The binder, an antibody Fv, covers a surface of loops and short stretches of strand on an Ig domain-containing protein from Brevibacillus.

Target sequence: MDDGVFTLDASHAFRDDDGDLLALTAVSDDASIATVRIQGTDLVITPVSAGIANFTLTANDQKGGTASQTFILTVTNSTPAKATITDPGHDWFTELEISFDEPLDDETTAMTNMNDLIENSRVDFYYPVNDTTDTIDVRSIRWDLSNRNRPILYLETESRALGQGYFELEMTFVLNQVKDLSGDVTSKATGVVH

Starting design: VH: QVQLVESGGGVVQPGRSLRLSCAASGFTFSKHVMHWVRQTPDRGLEWVAIIGVKGTVKFYADSVKGRFTISRDNYKNTLYLQMNSLRAEDTAVYFCARSTNEEPDDLALDYWGQGTLVTVSS VL: DIQMTQSPSTLSASVGDRVTITCRASQSIYSFLAWYQQKPGKAPKLLIYKASSLHTGVPSRFSGSGSGTEFTLTISGLQPDDFVTYYCLQYYSFYTFGQGTKVEIK

Predicted structure:
């Protein structure tokens, strides 16, 4: 995390025409990105991980009146997004999942063409026990951006079943032009099958 | 043709050490995952250890973990089993065996040596 | 640990008979099962790997079938040299042998 705990003065965020005492509350929509609490008239913000969080600050005049303001915090780091290939299990599969641990830039997530996003169209499976590599072809891609802080790239692959399950199998997929919100490049996704 | 020849068996007292060797010929030894398997009349066949082609990936049966060490010398085409802290229940015929290498994910034992007898007794 | 139960322990048959030997695994091993023949005083010899694939040089009277947890070795038309001991091996997760089946002449 680039920033530590910091405070914002919230004493001027709301106005009460009657001069009533205002009770303030604050809520983060994603505490895994950043948390918020009220301390007196200060908004105390604790960044947690790279991502985007909305804060809702609410004032209550204690007479039934309320008002709210929303603001956005973007937390960045100095490292590229980590791309992880999910273990598909030992059943037949036709799809691999790549999860990213932070938001990606809009240009990256707008890519739906394999040639724009991926350096090659295959996933490498490395078997340390016999020092061999096997590959599977990727046929198409799609994004799931329903969680903006955890993008998912799905790879439609040729049909595959994994073999013996007692040794680690290392998966690697080369990425092209994948950037986080700071422009840091992620060049590959990796995963392990047990 | 494929040949695996074990040596180094013998009679030893409990608590002592013994080193088995397996000389390989007739195939590219460095391309095959290798194993030790032992056999007794009363317990049958028991897998003992596996070693990957580079000699770095190793696994052992629970009954020998911490006492036995599998190793290989790909220049001498030789597989080894160092057996320390030997017990009476380690008495067995010890075989070396190789895995197939036609598929990266199918490591069946396709050829075995003739075996060498280890007897642990007072 | 994956346990293997092999049955029967002993099987009596005559030359020319068709016999079956069964192995059951305590959990799915998919198709990672091998069958071995062992003559007295000799090392085991691979017959079948990957449940049903015949190893090079093995006579076609030997066949294997099954997947998941139950597997069968079939010997069609027993020959005099077939009256020996047979073992299954699961090799999905580490390596576990069955206890063996001795095929005896009736």
């Amino acid at each position: 995390m680039d920033d530590g705990v910091f405070t914002l003065d919230a004493s001027h965020a709301f106005r009460d025409d009657d001069g009533d005492l205002l009770a303030l509350t604050a809520v983060s929509d994603d505490a895994s990105i950043a948390t918020v609490r009220i301390q007196g008239t200060d908004l105390v913000i604790t960044p947690v991980s790279a991502g985007i969080a909305n804060f809702t600050l609410t004032a209550n005049d204690q007479k039934g009146g309320t008002a709210s303001q929303t603001f956005i915090l973007t937390v960045t780091n100095s490292t590229p997004a980590k791309a992880t290939i999910t273990d598909p299990g030992h059943d037949w599969f036709t799809e691999l999942e790549i999860s990213f641990d932070e938001p990606l830039d809009d240009e990256t997530t707008a890519m739906t063409n394999m040639n724009d996003l991926i350096e090659n169209s295959r996933v490498d499976f490395y078997y340390p026990v016999n020092d061999t590599t096997d590959t599977i072809d990727v046929r198409s891609i799609r994004w799931d951006l329903s969680n903006r802080n955890r993008p998912i790239l799905y790879l439609e692959t040729e049909s595959r079943a994994l073999g013996q399950g007692y040794f680690e199998l290392e998966m690697t997929f080369v990425l092209n032009q994948v950037k986080d919100l700071s422009g840091d490049v992620t060049s590959k996704a990796t995963g392990v099958v047990h | 043709q494929v040949q695996l020849v074990e040596s180094g068996g013998g009679v030893v007292q409990p608590g002592r050490s013994l080193r088995l060797s397996c000389a390989a010929s007739g195939f590219t030894f460095s391309k095959h995952v290798m194993h030790w398997v032992r056999q007794t009349p009363d317990r049958g066949l028991e897998w003992v250890a596996i070693i990957g082609v580079k000699g770095t990936v190793k696994f052992y049966a629970d009954s020998v973990k911490g006492r036995f060490t599998i190793s290989r010398d790909n220049y001498k085409n030789t597989l080894y089993l160092q057996m320390n802290s030997l017990r009476a229940e380690d008495t067995a015929v010890y075989f070396c065996a190789r895995s197939t290498n036609e598929e990266p994910d199918d490591l069946a034992l396709d050829y075995w040596g003739q075996g060498t007898l280890v007897t642990v007794s007072s | 640990d994956i346990q293997m139960t092999q049955s029967p322990s002993t099987l009596s048959a005559s030359v020319g008979d068709r016999v079956t030997i069964t192995c059951r695994a305590s959990q799915s091993i998919y198709s990672f099962l091998a069958w071995y023949q062992q003559k007295p005083g000799k090392a085991p010899k691979l017959l079948i790997y990957k449940a049903s694939s015949l190893h090079t040089g093995v006579p076609s009277r030997f066949s294997g079938s099954g997947s998941g947890t139950e597997f069968t070795l079939t010997i069609s038309g027993l020959q005099p040299d077939d009256f020996v001991t047979y073992y299954c091996l699961q090799y999905y997760s580490f390596y576990t042998f069955g206890q063996g089946t001795k095929v005896e002449i009736k």

All structures here are computer-generated, and binding effects are predicted from them, not measured. Numbering is sequential along each chain. Each candidate is made from and compared with the reference, the best design so far.

## Candidate 1

Q: Heavy-chain V57 rests on target P128 and V129, and heavy-chain F59 on target F167. Would heavy-chain V57Y and F59I, with light-chain F94R and Y95K, beat the reference?

A: Probably not; predicted binding falls short. Heavy-chain Y57 trades target P128 for F167. Neither new charge finds a firm partner, which may contribute.

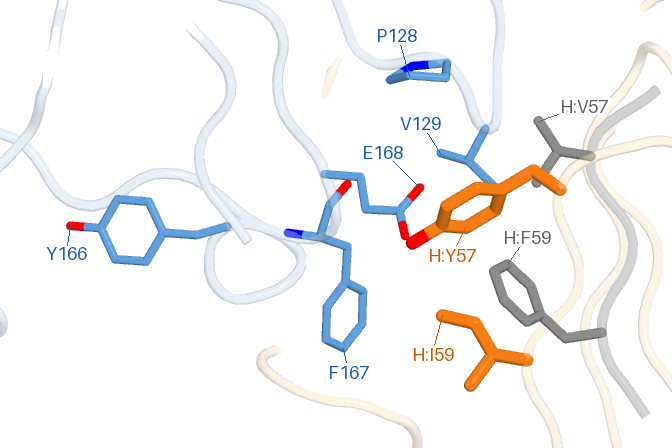
Heavy-chain V57Y and F59I (old side chains gray, new orange) beside target P128, V129 and F167 (blue). In every panel, a dashed line is a polar contact in that particular model; the text follows the consensus of the predictions, so the two can differ.

## Candidate 2

Q: Light-chain Y92 lies against target Q164. How do light-chain Y92K and F94V, with heavy-chain V33I and I50T, affect binding?

A: Unfavourably, by prediction. Light-chain K92 keeps a backbone hydrogen bond to target G165 but leaves Q164, perhaps missing the ring's broad face.

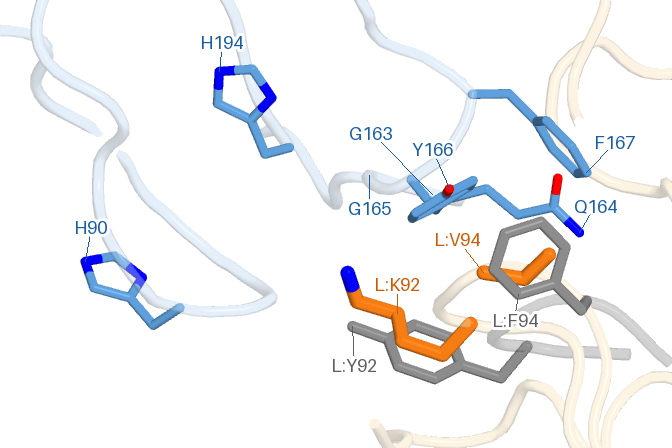
Light-chain Y92K and F94V beside target Q164, G165 and Y166.

## Candidate 3

Q: Heavy-chain G52 grazes target V129, and heavy-chain P104 meets target Y127 and T132. Do heavy-chain G52D and P104G, with light-chain Y92F, cost affinity?

A: Yes, predicted affinity drops sharply. No reliable pose emerges to explain why, though losing proline may loosen CDR-H3.

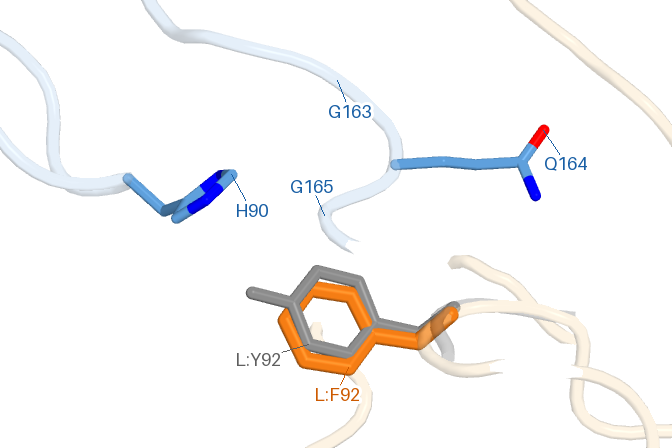
Light-chain Y92F, overlaid on the reference pose, near target Q164 and G165.

## Candidate 4

Q: Heavy-chain I50 and V57 cover target F167, P128 and V129, while light-chain F32 meets target G163 and Q164. Would heavy-chain I50L and V57I, with light-chain F32Y, outperform the reference?

A: Most likely: predicted binding improves, and all three edits enter the reference. Heavy-chain I57 keeps both partners, perhaps covering them better with its extra carbon. The other two positions lose some contact, so the gain has no clear source.

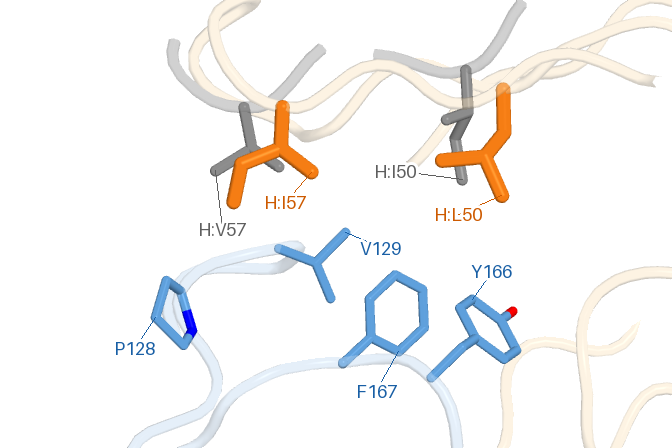
Heavy-chain V57I and I50L beside target P128, V129 and F167.

## Candidate 5

Q: Heavy-chain L50 skims target V129, Y166 and F167. What do heavy-chain L50K and light-chain Y91M and Y95F do to binding?

A: Predicted binding suffers greatly, with no dependable pose. Burying lysine's charge beside a hydrophobic patch is a plausible cause.

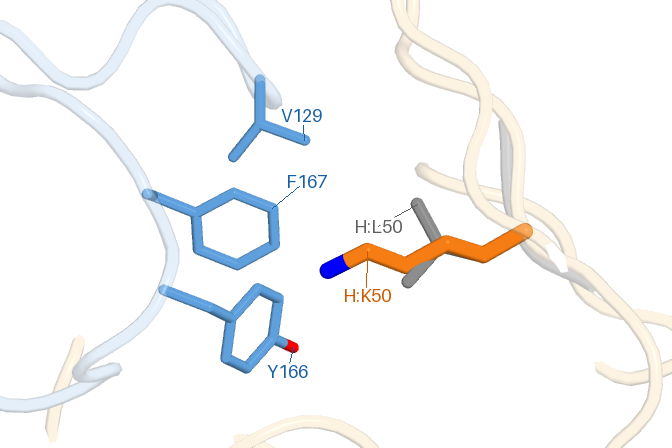
Heavy-chain L50K, overlaid on the reference pose, near target V129, Y166 and F167.

## Candidate 6

Q: Heavy-chain D105 touches target Y127, and light-chain Y92 pairs backbones with target G165. Is affinity lost with heavy-chain D105R and light-chain Y92F and F94L?

A: Yes, computed affinity falls. The arginine gains a hydrogen bond to target L162, but light-chain F92 abandons target Q164 and G165 for D91, which probably costs more.

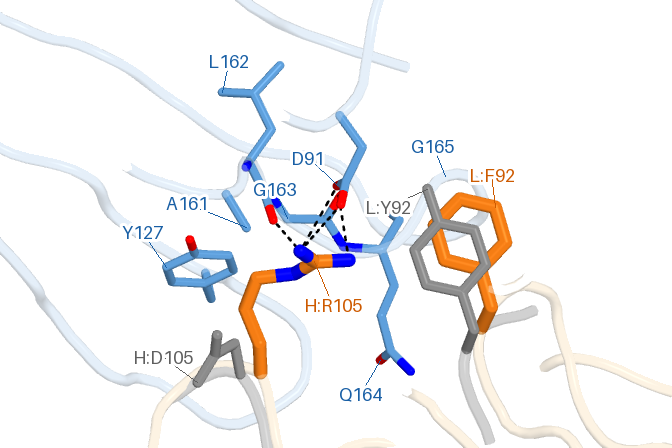
Heavy-chain D105R and light-chain Y92F among target D91, Y127, L162 and G165.

## Candidate 7

Q: Light-chain Y32 sits against target G163, and heavy-chain L50 brushes target F167. Would heavy-chain L50G and I57V, with light-chain Y32E and S93G, surpass the reference?

A: Probably not; it is predicted to fall far short. The pose shifts, and neither heavy-chain G50 nor light-chain E32 holds a contact, suggesting that the lost bulk helps seat the antibody.

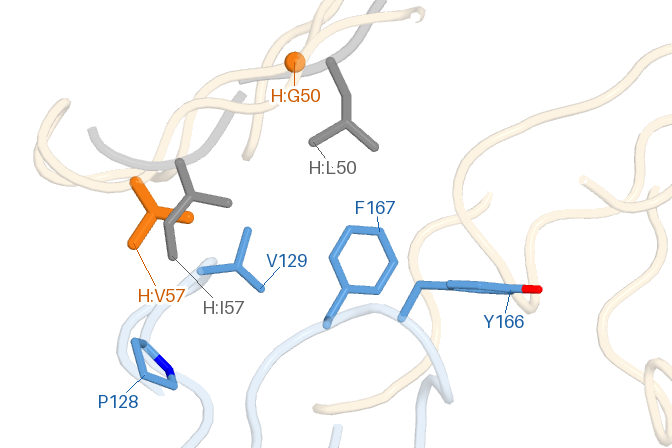
Heavy-chain I57V and L50G near target P128, V129 and F167.

## Candidate 8

Q: Heavy-chain V53 meets target V129 and N130, and heavy-chain F59 lies on target Y166 and F167. How does binding respond to heavy-chain V53F and F59K with light-chain Y91I?

A: Very unfavourably, by prediction. Without a trustworthy pose the cause is uncertain, but lysine seems a poor substitute in an aromatic cluster.

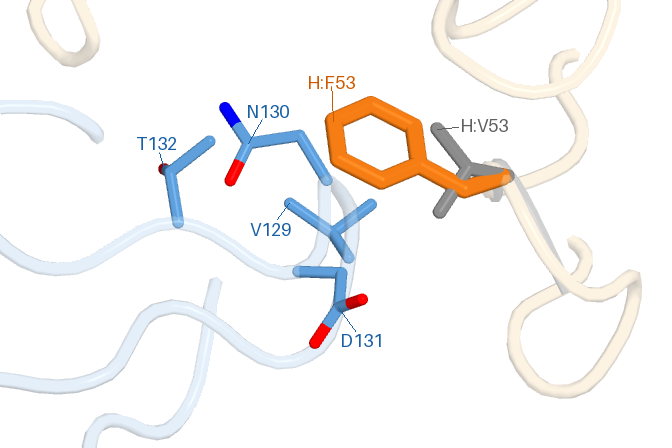
Heavy-chain V53F, overlaid on the reference pose, beside target V129 and N130.

## Candidate 9

Q: Heavy-chain K54 forms a salt bridge with target D131, light-chain Y30 hydrogen-bonds to target D91, and light-chain F94 touches target Y166. Do heavy-chain K54H and L109I, with light-chain Y30R and F94G, cost affinity?

A: No, predicted affinity rises, and all four edits join the reference. The histidine hydrogen-bonds to target D131 and the arginine to the backbone of target H90, while the isoleucine makes no stable contact. Light-chain Y92 gains a backbone bond with target Y166, possibly because the glycine lets the loops approach. No edit can be credited alone.

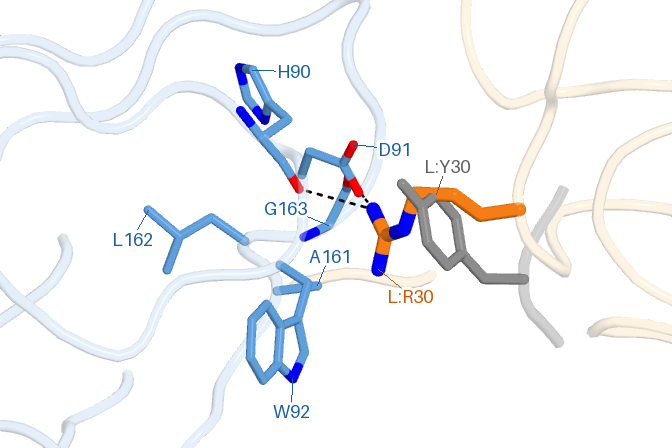
Light-chain Y30R beside target H90 and D91.

## Candidate 10

Q: Light-chain Y92 pairs backbones with target G165 and Y166, and heavy-chain D105 lies near target D134. Would heavy-chain D105S, with light-chain Y92F and G94L, beat the reference?

A: Probably not; modelled binding is much weaker. Light-chain F92 again turns to target D91, and losing both backbone bonds likely outweighs any relief of charge repulsion.

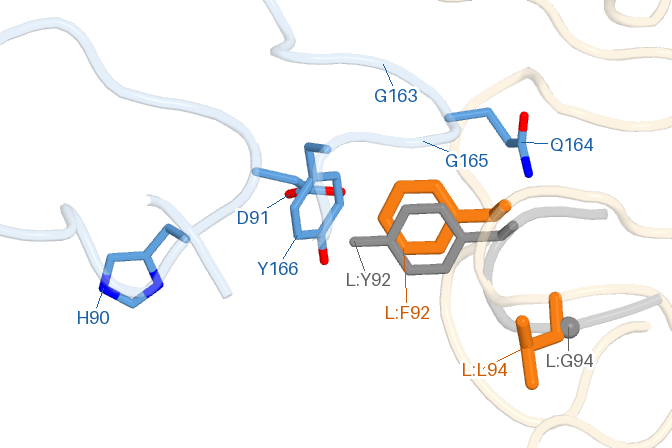
Light-chain Y92F and G94L near target D91, G165 and Y166.

## Candidate 11

Q: Heavy-chain V33 and L107 both touch target N130, and light-chain Y95 hydrogen-bonds to target Q164. What is the effect of heavy-chain V33L and L107Y with light-chain Y95T?

A: Computed binding suffers badly, and the pose is uncertain. The larger side chains may crowd the interface, while threonine may not reach target Q164.

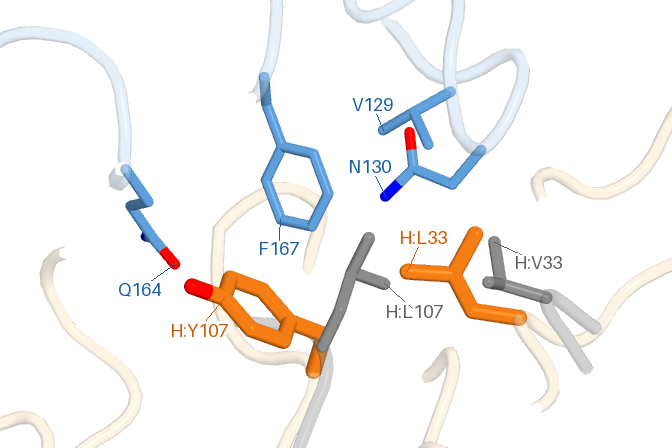
Heavy-chain L107Y and V33L among target V129, N130, Q164 and F167.

## Candidate 12

Q: Heavy-chain P104 and D105 rest on target Y127. Does affinity fall with heavy-chain V53S, P104H and D105Y plus light-chain Y95Q?

A: Yes, a large loss is predicted. No convincing pose shows why, though disturbing four contact positions together could be enough.

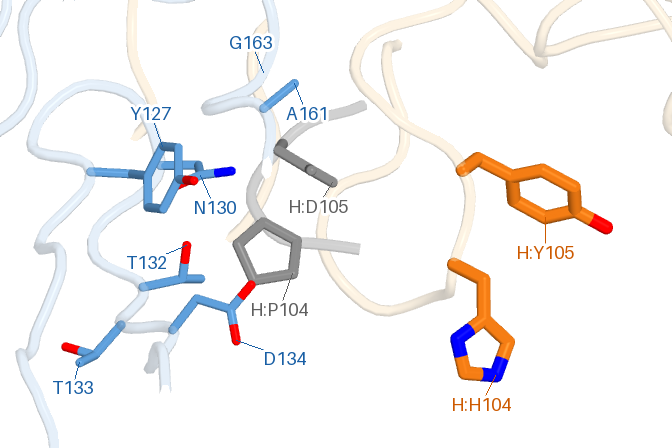
Heavy-chain D105Y and P104H, overlaid on the reference pose, near target Y127, T132 and D134.

## Candidate 13

Q: Heavy-chain P104 contacts target Y127, T132 and D134, while heavy-chain L107 and light-chain Y91 hydrogen-bond to target Q164. Would heavy-chain P104R and L107F, with light-chain Y91I, outdo the reference?

A: Probably not; expected binding is far weaker. The new contacts cannot be placed reliably, but CDR-H3 may lack room for larger residues here.

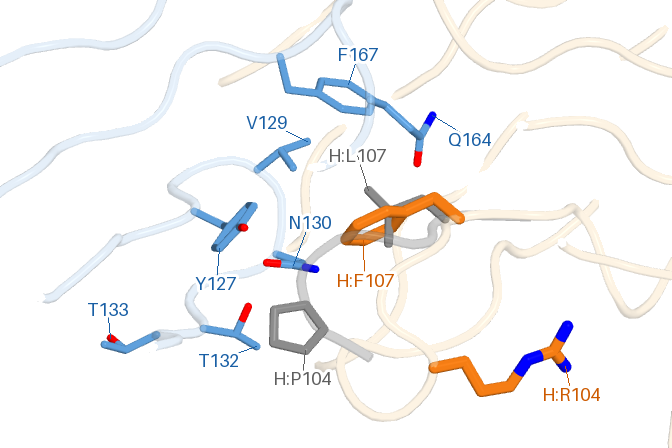
Heavy-chain L107F and P104R, overlaid on the reference pose, near target Y127, N130 and Q164.

## Candidate 14

Q: Light-chain R30 bonds to target H90, heavy-chain L50 meets target Y166 and F167, and heavy-chain V53 touches target N130. How do heavy-chain L50M and V53M, with light-chain R30L, affect binding?

A: Unfavourably: predicted binding weakens. Both methionines preserve the existing contacts. The leucine loses the hydrogen bond and sits against acidic target D91, probably a poor match.

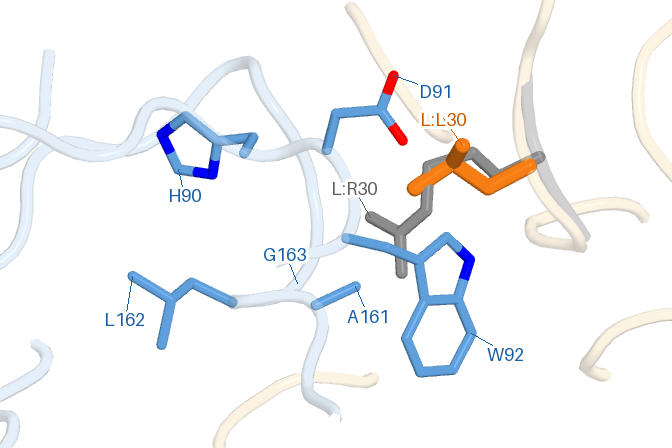
Light-chain R30L beside target H90 and D91.

## Candidate 15

Q: Heavy-chain G52 and V53 adjoin target V129, and heavy-chain D106 grazes target Q164. Do heavy-chain G52W, V53F and D106Q sacrifice affinity?

A: Yes, computed affinity falls steeply, and no pose is well defined. Two bulky rings might keep CDR-H2 from pairing with the target's backbone.

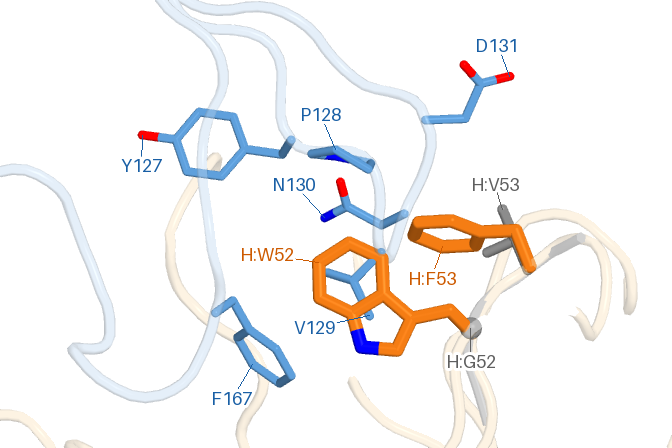
Heavy-chain V53F and G52W, overlaid on the reference pose, near target V129 and N130.

## Candidate 16

Q: Heavy-chain V53 shares a backbone hydrogen bond with target V129. Would heavy-chain V53P and F59Y, with light-chain G94L, bind better than the reference?

A: Probably not; it is predicted to fall short. The leucine reaches target Y166 and F167, but the backbone bond disappears, plausibly because proline has no amide hydrogen. Light-chain Y95 also loses its bond to target Q164.

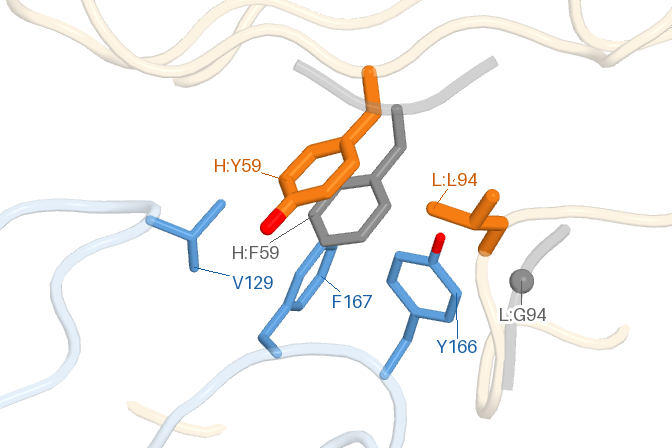
Heavy-chain F59Y and light-chain G94L beside target Y166 and F167.

## What the target wants

Candidate 9 is the best overall, with far better predicted binding than the start and an interface modelled with moderate confidence. It carries heavy-chain I50L, K54H, V57I and L109I, and light-chain Y30R, F32Y and F94G.

Final design: VH: QVQLVESGGGVVQPGRSLRLSCAASGFTFSKHVMHWVRQTPDRGLEWVALIGVHGTIKFYADSVKGRFTISRDNYKNTLYLQMNSLRAEDTAVYFCARSTNEEPDDLAIDYWGQGTLVTVSS VL: DIQMTQSPSTLSASVGDRVTITCRASQSIRSYLAWYQQKPGKAPKLLIYKASSLHTGVPSRFSGSGSGTEFTLTISGLQPDDFVTYYCLQYYSGYTFGQGTKVEIK

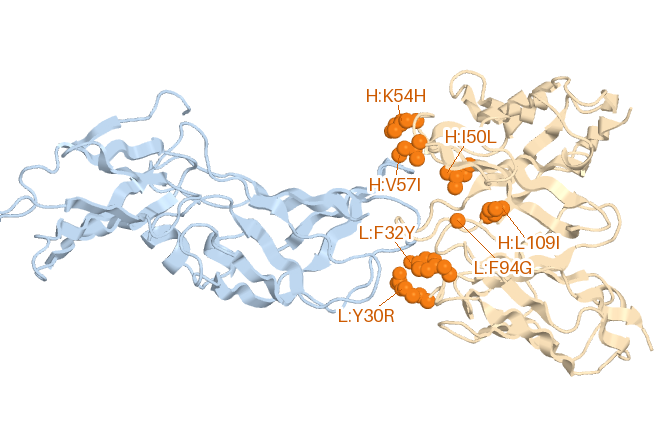
The final complex, with the target pale blue, the binder pale orange and changed side chains as orange spheres.

The predictions favor hydrophobic cover for target P128, V129, Y166 and F167, supplied by aliphatic heavy-chain V33, L50, I57 and L107 and aromatic heavy-chain F59. They also favor backbone pairing through heavy-chain V53 and light-chain Y92, tyrosines at light-chain 32, 91 and 95 around target Q164, and a compact proline at heavy-chain 104. Polar heavy-chain H54 and light-chain R30 add hydrogen bonds.

They disfavor new charges in the hydrophobic patch, bulky rings at heavy-chain 52, 53 or 107, proline at heavy-chain 53, and replacing light-chain Y92, even with phenylalanine. Because every candidate combines edits, each preference remains an inference.